Engineer: The target is barrier-to-autointegration factor-like protein: MSSTSQKHRNFVSEPMGDKPVTALSGIGEVLGERLERQGFDKAYVVLGQFLLLRKDEELFTEWLKDTTHANVHQADSCTQCLRDWCNAFL

The starting binder is a nanobody, numbered sequentially along its chain: EVQLVESGGGLVQPGGSLRLSCAASGFDIYEDYGIGWVRRAPGKGEELVARIIVILGITSYADSVKGRFTISADISKNTAYLQMNSLRVEDTAVYYCAKGTRRKGTDYYNYDYWGQGTLVTVSS

Co-folded model of the target and the binder:
Amino acid sequence: MSSTSQKHRNFVSEPMGDKPVTALSGIGEVLGERLERQGFDKAYVVLGQFLLLRKDEELFTEWLKDTTHANVHQADSCTQCLRDWCNAFL
Amino acid sequence: EVQLVESGGGLVQPGGSLRLSCAASGFDIYEDYGIGWVRRAPGKGEELVARIIVILGITSYADSVKGRFTISADISKNTAYLQMNSLRVEDTAVYYCAKGTRRKGTDYYNYDYWGQGTLVTVSS
């Protein structure tokens, strides 16, 4: 059983709708602001990037680290969050 | 089978330039997790000099070479390049092209495939 946060479980338990990027596990106010500045203002926009990278977790993690200066744990948490959401709803 | 073949090494004077090539086969460099240049000099261990993730347009460099070295790729030739300018004696090393991925949960890279290496000697 993987170790996941409550934020992760809350996100993956339902359709994401119009949720802000800060609803994604690993994405707090600082990283969220950096994403918003680059046009990623909703969780579904970040999902779009994940899908464009073919749900490739390594590529998405590298992109997120480069784009936001996230540490490896923050980036892995967000990637896992999107992967699990996709497995549940797509 | 994955293969990486380096070329372009040689003897050059300080301040000179050299371009290394890494011809890749067995995989598409555009879709890969990254190709890097690693150098080894006697008594100094391994140093990741530069890395490129072609599909993302991301490059990174060791502090020791920033501003002097440039990594690039030619997708049509499936080849990565390391342009080395303003070479210094300290740049003398065997340069390896390497393919690897970041170990999940860390910033540490595992390089699974290596070329044969090409010697770069910088001396008067």
């Amino acid at each position: 059983m993987s170790s996941t946060s409550q934020k992760h479980r809350n996100f993956v338990s339902e359709p994401m709708g119009d949720k802000p990027v800060t609803a994604l596990s690993g994405i707090g106010e600082v990283l969220g602001e950096r994403l918003e500045r680059q046009g990623f203002d909703k969780a579904y926009v970040v999902l779009g990037q994940f899908l464009l990278l073919r749900k490739d977790e390594e590529l998405f993690t590298e992109w997120l680290k480069d784009t936001t200066h996230a540490n490896v744990h923050q980036a892995d948490s967000c990637t896992q969050c999107l992967r699990d959401w996709c497995n549940a709803f797509l | 089978e994955v293969q990486l073949v380096e070329s372009g090494g040689g003897l050059v004077q300080p301040g000179g330039s050299l371009r290394l090539s890494c011809a890749a086969s067995g995989f598409d460099i555009y879709e890969d997790y990254g190709i890097g240049w690693v150098r080894r000099a006697p008594g100094k261990g391994e140093e990741l000099v530069a890395r490129i993730i072609v599909i993302l347009g991301i490059t990174s460099y060791a502090d020791s070479v920033k501003g002097r070295f440039t990594i690039s790729a030619d997708i049509s030739k499936n080849t990565a390049y390391l342009q080395m300018n303003s070479l210094r004696v300290e740049d003398t090393a065997v340069y390896y092209c390497a393919k690897g991925t970041r170990r999940k949960g860390t910033d540490y890279y595992n390089y699974d495939y290596w070329g044969q290496g090409t010697l770069v000697t910088v001396s008067s």

Where do they meet?

Analyst: Structures and outcomes here all come from computational prediction, not measurement. The site is mostly helical, with acidic target residues D56, E58, E62, D66 and D76, hydrophobic L53, L59 and W63, and basic R54, K65 and R83. The binder's CDR1 lies near target D56, CDR2 covers the hydrophobic patch, and CDR3 makes largely polar contacts.

Engineer: What does the binder substitution G105K do in CDR3?

Analyst: It is predicted to be damaging. The glycine's backbone hydrogen-bonds to target D76, and the mutant has no reliable placement. Lysine may crowd that approach or restrict the loop's shape. The starting design remains the incumbent, the best so far.

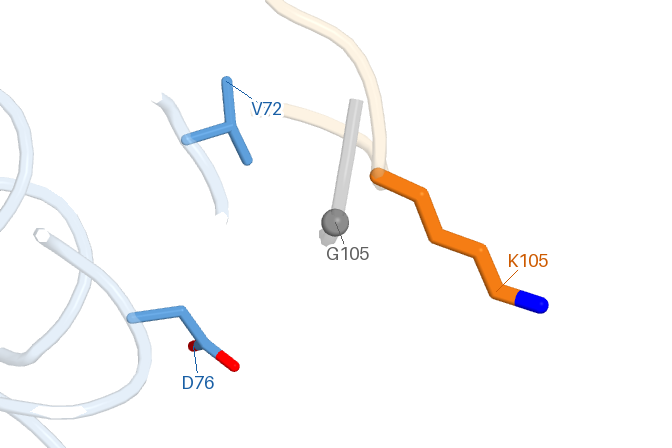
G105K beside target V72 and D76, with the old side chain gray, the new one orange and target residues blue. Only one of the repeated predictions is pictured each time, with dashes for its possible hydrogen bonds; the text counts only contacts that most of the models share.

Engineer: And I58N in CDR2 with R102N in CDR3?

Analyst: That pair is predicted to be severely damaging. Binder I58 rests against target D66, while binder R102 forms a salt bridge with target E62. Asparagine offers neither the hydrophobic surface nor the charge, so either loss could explain why the mutant finds no convincing pose.

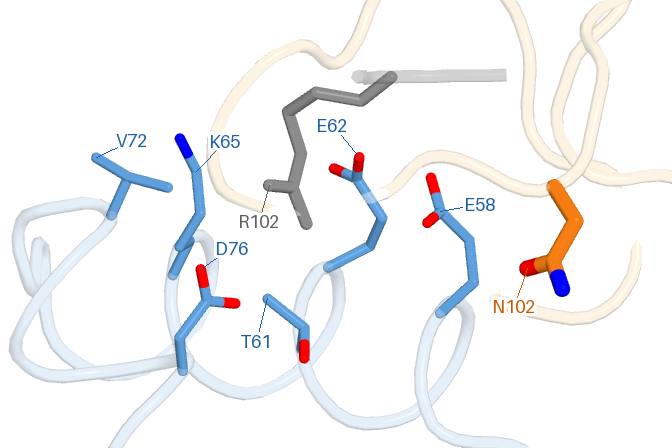
R102N laid onto the earlier pose, with target residues including E62, K65 and D76.

Engineer: What about T101S in CDR3?

Analyst: This is predicted to be advantageous, and the mutant becomes the incumbent. Threonine only grazes target E58, whereas serine hydrogen-bonds to it. Removing the methyl group may let the hydroxyl turn toward the carboxylate. An unfavorable approach between the positive charges of binder R102 and target K65 also disappears.

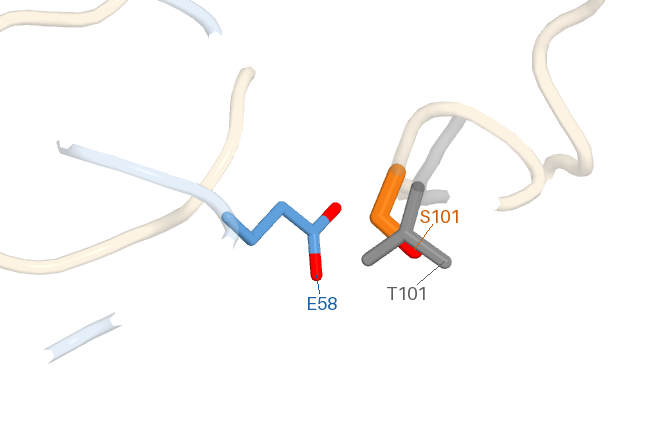
T101S beside target E58.

Engineer: How does V54P fare in CDR2?

Analyst: The prediction is that it is highly damaging. The valine has no consistent target contact, yet the mutant cannot be placed confidently. Proline restricts the backbone and removes its amide hydrogen, which may distort the loop carrying the contacting binder residues I53, I55 and L56.

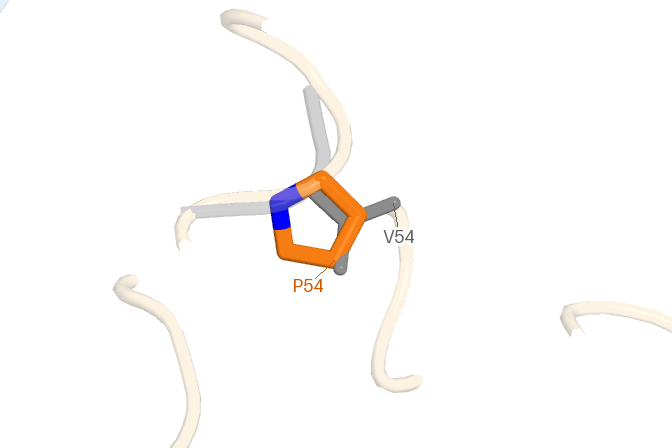
V54P, with no target residue near enough to draw.

Engineer: Suppose L56Y in CDR2 comes with R102L.

Analyst: Together they are predicted to be severely damaging, leaving no dependable pose. Binder L56 nestles against target L53, L59, E62 and W63, where tyrosine may be too large. In the incumbent, binder R102 forms salt bridges with target E62 and D76, which leucine cannot do. Either substitution could be responsible.

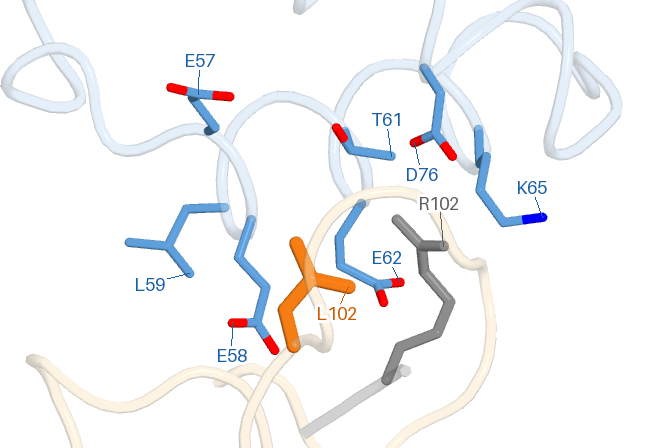
R102L overlaid on the earlier pose, with target residues including E58, E62, K65 and D76.

Engineer: And E31D in CDR1 with L56F?

Analyst: This mutant is also predicted to be strongly damaging, and its placement is uncertain. Binder E31 has a salt bridge to target R54 that the shorter aspartate may struggle to make. Phenylalanine keeps binder position 56 hydrophobic, but its flat ring may fit poorly where branched leucine sits.

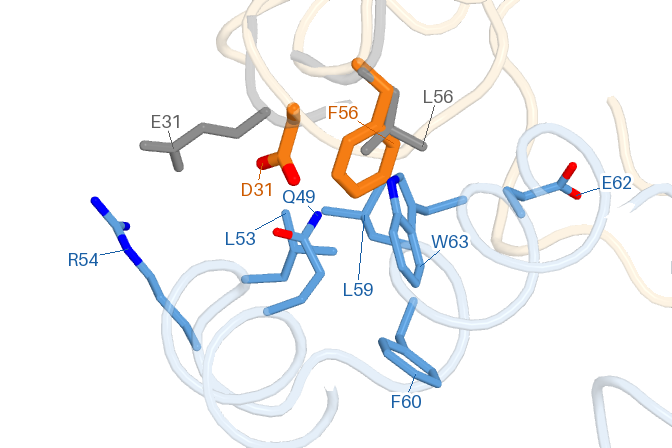
L56F and E31D laid onto the earlier pose, with target residues including L53, R54, L59 and W63.

Engineer: What happens with E31Q and Y33R, both in CDR1?

Analyst: They are predicted to be advantageous, and both join S101 in the incumbent. Glutamine gives up the salt bridge to target R54 but still lies against it. Binder Y33 hydrogen-bonds to target D56; arginine instead forms salt bridges with target D56 and E58 while keeping contact with L59. Matching those acids plausibly helps, though neither substitution is tested alone.

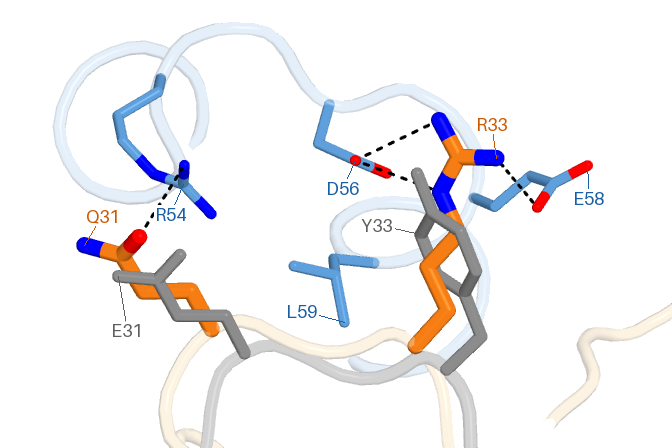
Y33R and E31Q with target R54, D56, E58 and L59.

Engineer: How about D32W in CDR1 with I58K?

Analyst: The combination is predicted to be very damaging. Binder residue 32 only brushes target L59, before and after. Lysine trades isoleucine's packing against target D66 for a salt bridge to target E62, and binder L56 loses contact with target L59. The new charge pair may come at the expense of CDR2's hydrophobic fit.

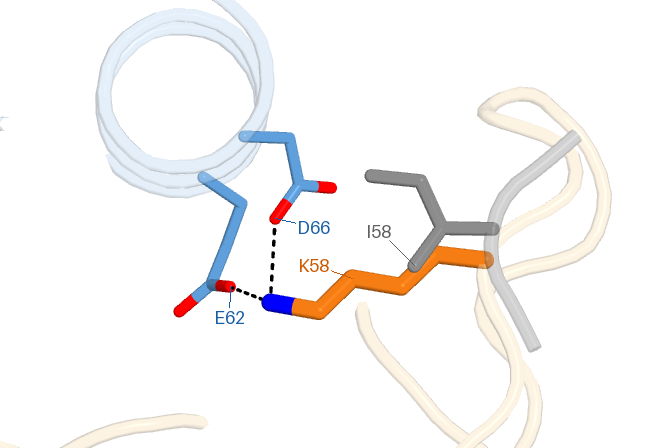
I58K with target E62 and D66.

Engineer: What do D107Y and Y109L do in CDR3?

Analyst: They are predicted to be severely damaging. Binder D107 forms a salt bridge with target K65 and touches V72, while binder Y109 hydrogen-bonds to target E62. Neither replacement keeps a stable contact, probably because tyrosine lacks aspartate's charge and leucine lacks tyrosine's hydroxyl.

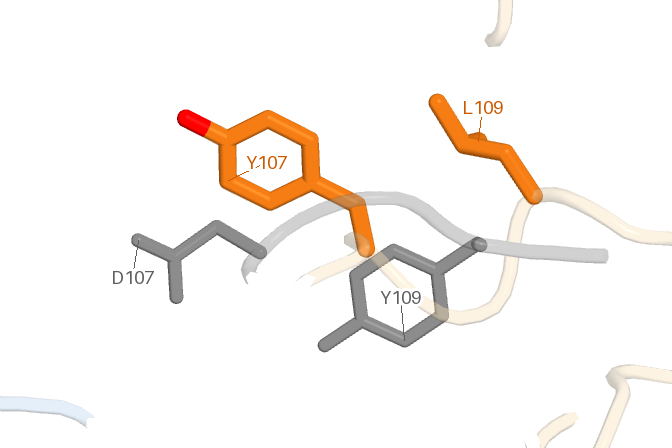
D107Y and Y109L, with the old binder laid onto the new pose and no target residue close enough to draw.

Engineer: And D32P with R33S?

Analyst: A strongly damaging effect is predicted. Proline gains packing against target L59, but serine loses the arginine's salt bridges to target D56 and E58, along with its packing. Binder K104 also loses a salt bridge to target E57. Serine seems too short to serve this acidic patch, although proline could disturb the loop as well.

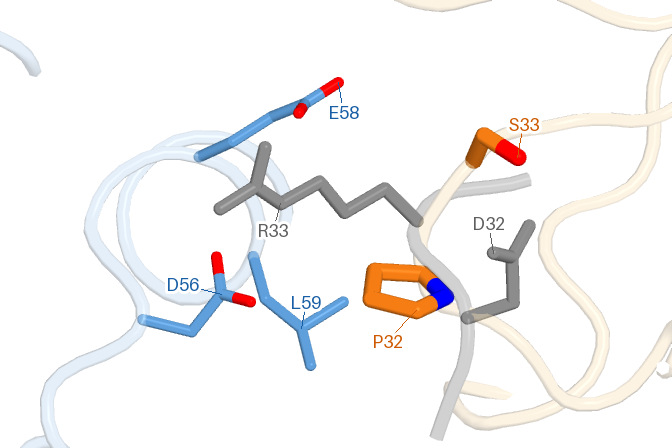
R33S and D32P with target D56, E58 and L59.

Engineer: What about I55F in CDR2 with T106M in CDR3?

Analyst: These are predicted to be highly damaging. Binder I55 sits against target L59, whereas phenylalanine meets target L53 instead. Neighboring binder L56 loses contact with target E62, and binder K104 loses its bridge to target E57. Methionine, like threonine, only skims target V72. The ring may unsettle CDR2, but its effect is not isolated.

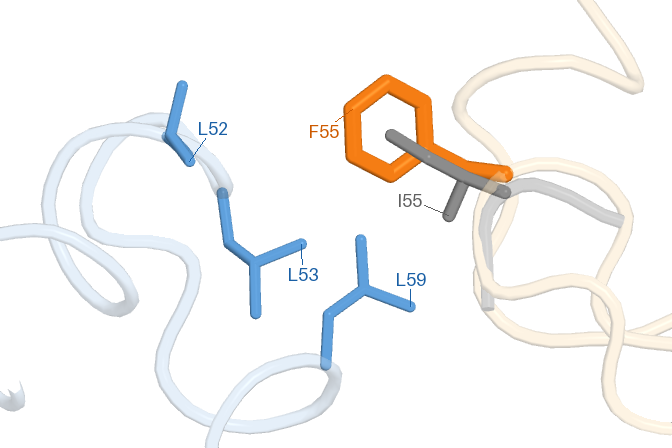
I55F with target L52, L53 and L59.

Engineer: How does Q31L with R33Y compare?

Analyst: Against the incumbent, it is predicted to be severely damaging. Leucine lies against target R54, as glutamine does. Tyrosine covers target D56, E58 and L59 but cannot form arginine's salt bridges. That suggests charge matters at binder position 33, though the leucine may share the blame.

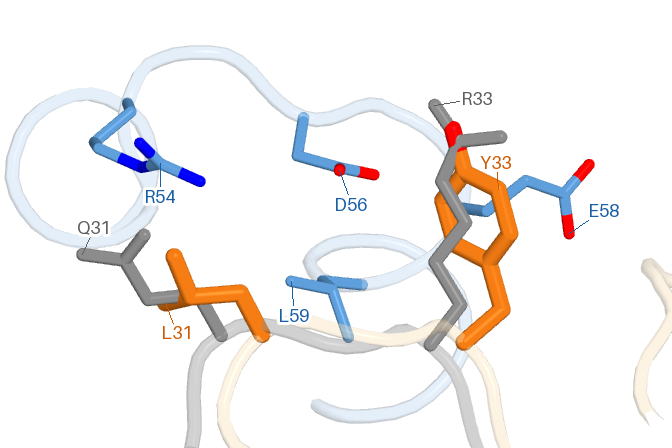
R33Y and Q31L with target R54, D56, E58 and L59.

Engineer: And Q31D with D32R?

Analyst: This pair is predicted to be very damaging. Aspartate loses glutamine's contact with target R54. The new arginine forms a salt bridge with target D56, hydrogen-bonds to the backbone of target L53 and presses against target R54 and L59, bringing its charge near R54's. Meanwhile binder R33, L56 and R102 lose packing against target L59, E62 and T61, respectively. Repulsion and disturbed packing may outweigh the additions.

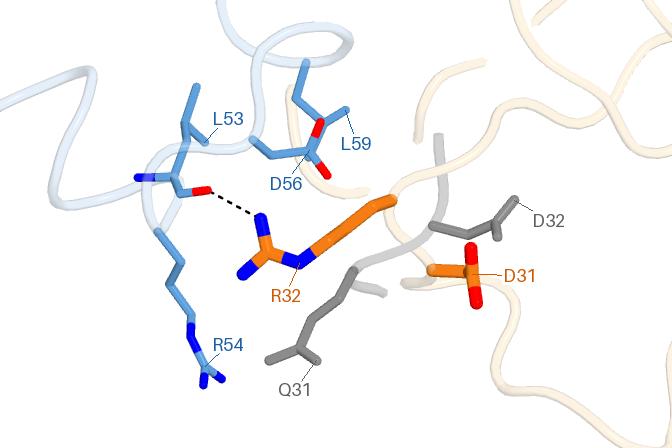
D32R and Q31D with target L53, R54, D56 and L59.

Engineer: What follows from I53R in CDR2 with T106R?

Analyst: The mutant is predicted to be severely damaging, with no trustworthy pose. Binder I53 packs against target E62, and binder T106 hardly reaches target V72. Arginine might seem suited to a nearby glutamate, but binder R102 and Y109 already engage that acid, so crowding is one possible explanation.

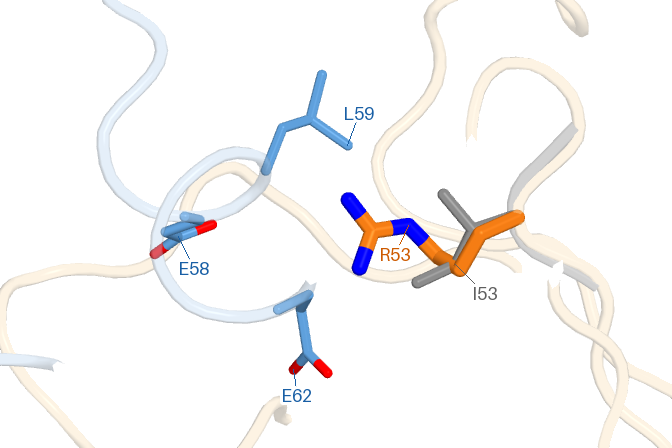
I53R laid onto the earlier pose, with target E58, L59 and E62.

Engineer: What does L56Y do alone?

Analyst: By itself it is predicted to be severely damaging. Leucine fits against target L53, L59, E62 and W63, while the tyrosine mutant has no reliable placement. The earlier phenylalanine mutant, though it carries another substitution, is consistent with aromatic bulk being the difficulty, beyond the hydroxyl.

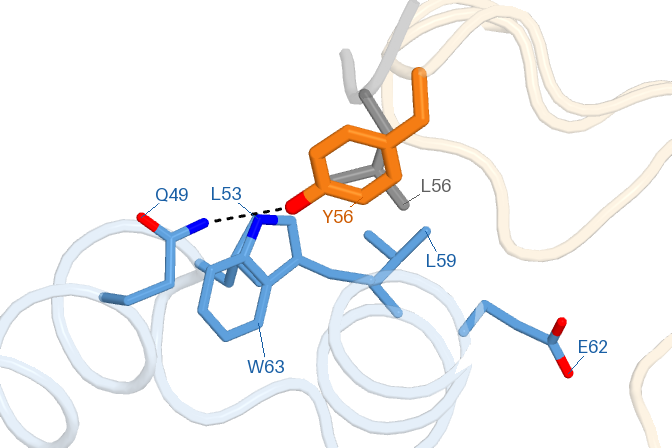
L56Y with target Q49, L53, L59, E62 and W63.

Engineer: And Q31W with T106Y?

Analyst: These are predicted to be advantageous, and both enter the incumbent. Tryptophan keeps the packing against target R54 and extends it to target L53; a broad indole suits both an arginine and a hydrophobic neighbor. Tyrosine only grazes target V72, as threonine does. The contacts point toward tryptophan, but the gain belongs to the pair.

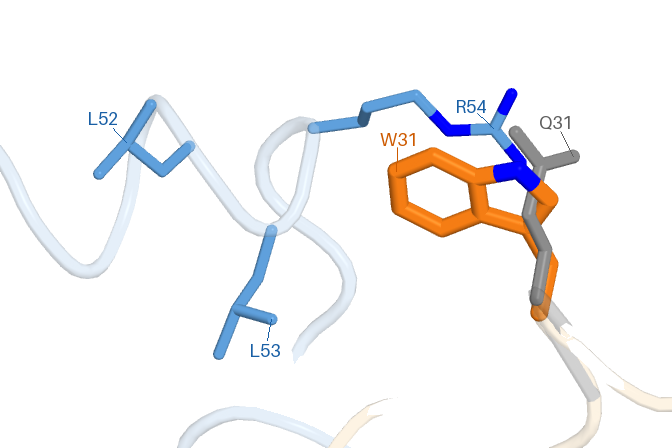
Q31W with target L52, L53 and R54.

Engineer: How about W31L with K104S in CDR3?

Analyst: That is predicted to be strongly damaging. Leucine touches target R54 but no longer L53. Serine removes the like-charge approach of binder K104 to target R83 and makes no lasting contact. The pose shifts, and binder S101 and R102 lose their hydrogen bond to target E58 and salt bridge to target E62, respectively. Any relief from repulsion seems too small to compensate.

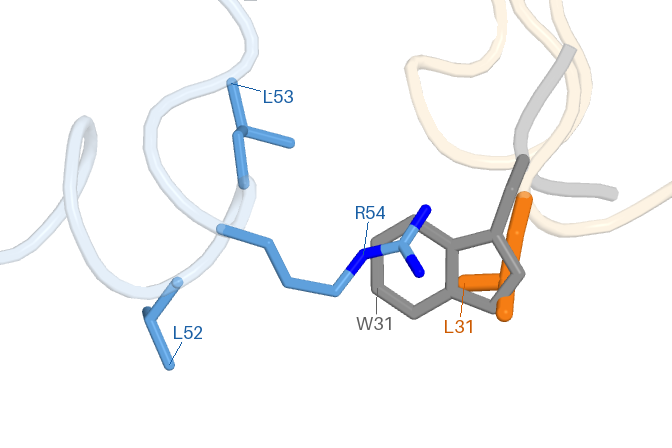
W31L with target L52, L53 and R54.

Engineer: What about I53Y with G105K?

Analyst: The pair is predicted to be damaging. Tyrosine retains packing against target E62, but lysine loses glycine's backbone hydrogen bond to target D76. Binder R103 takes over the salt bridge to target E62 from binder R102, and binder S101 loses its bond to target E58. Binder Y106 gains contact with target H73, yet this rearranged CDR3 appears a poorer match.

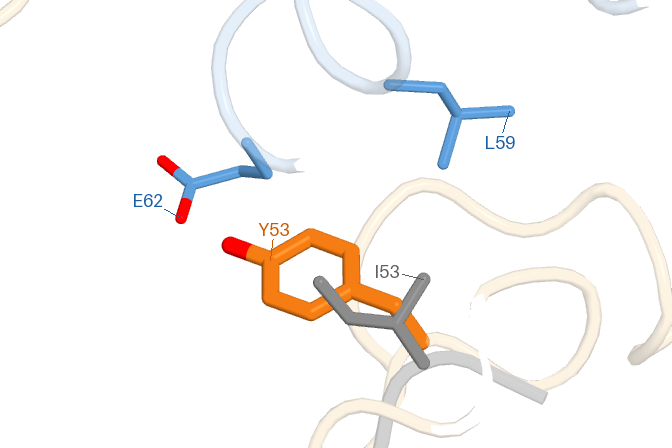
I53Y with target L59 and E62.

Engineer: Which design ranks highest overall?

Analyst: The one carrying E31W, Y33R, T101S and T106Y. Together these are predicted to be strongly advantageous over the start, with moderate confidence in the modelled interface. Its sequence is: EVQLVESGGGLVQPGGSLRLSCAASGFDIYWDRGIGWVRRAPGKGEELVARIIVILGITSYADSVKGRFTISADISKNTAYLQMNSLRVEDTAVYYCAKGSRRKGYDYYNYDYWGQGTLVTVSS

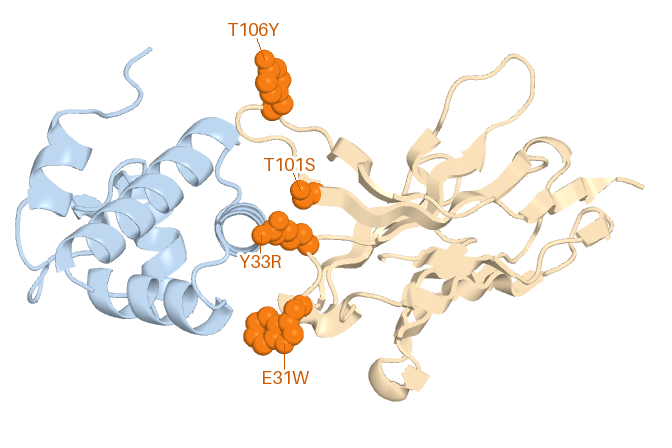
The whole final complex, with the target pale blue, the binder pale orange and side chains that differ from the start as orange spheres.

Engineer: What does this target want from a binder?

Analyst: In CDR1, the predictions favor a broad aromatic at position 31 against target L53 and R54, and arginine at 33 facing target D56 and E58, although each arrives with a partner substitution. In CDR2 they favor branched aliphatic residues: I53, I55, I58 and especially L56, which meets target L53, L59 and W63.

In CDR3 they favor matched polar groups: serine at 101 for target E58, arginine at 102 for target E62 and D76, glycine at 105 for a backbone bond to target D76, aspartate at 107 for target K65, and tyrosine at 109 for target E62.

They disfavor aromatic rings or proline at the tested CDR2 positions, lysine at binder position 105, and removing the charges at 33, 102 or 107. Although the site is acidic, mutants adding positive charge at binder positions 32, 53, 58 or 106 all rank lower, so a new charge seems to help only where it preserves the surrounding fit.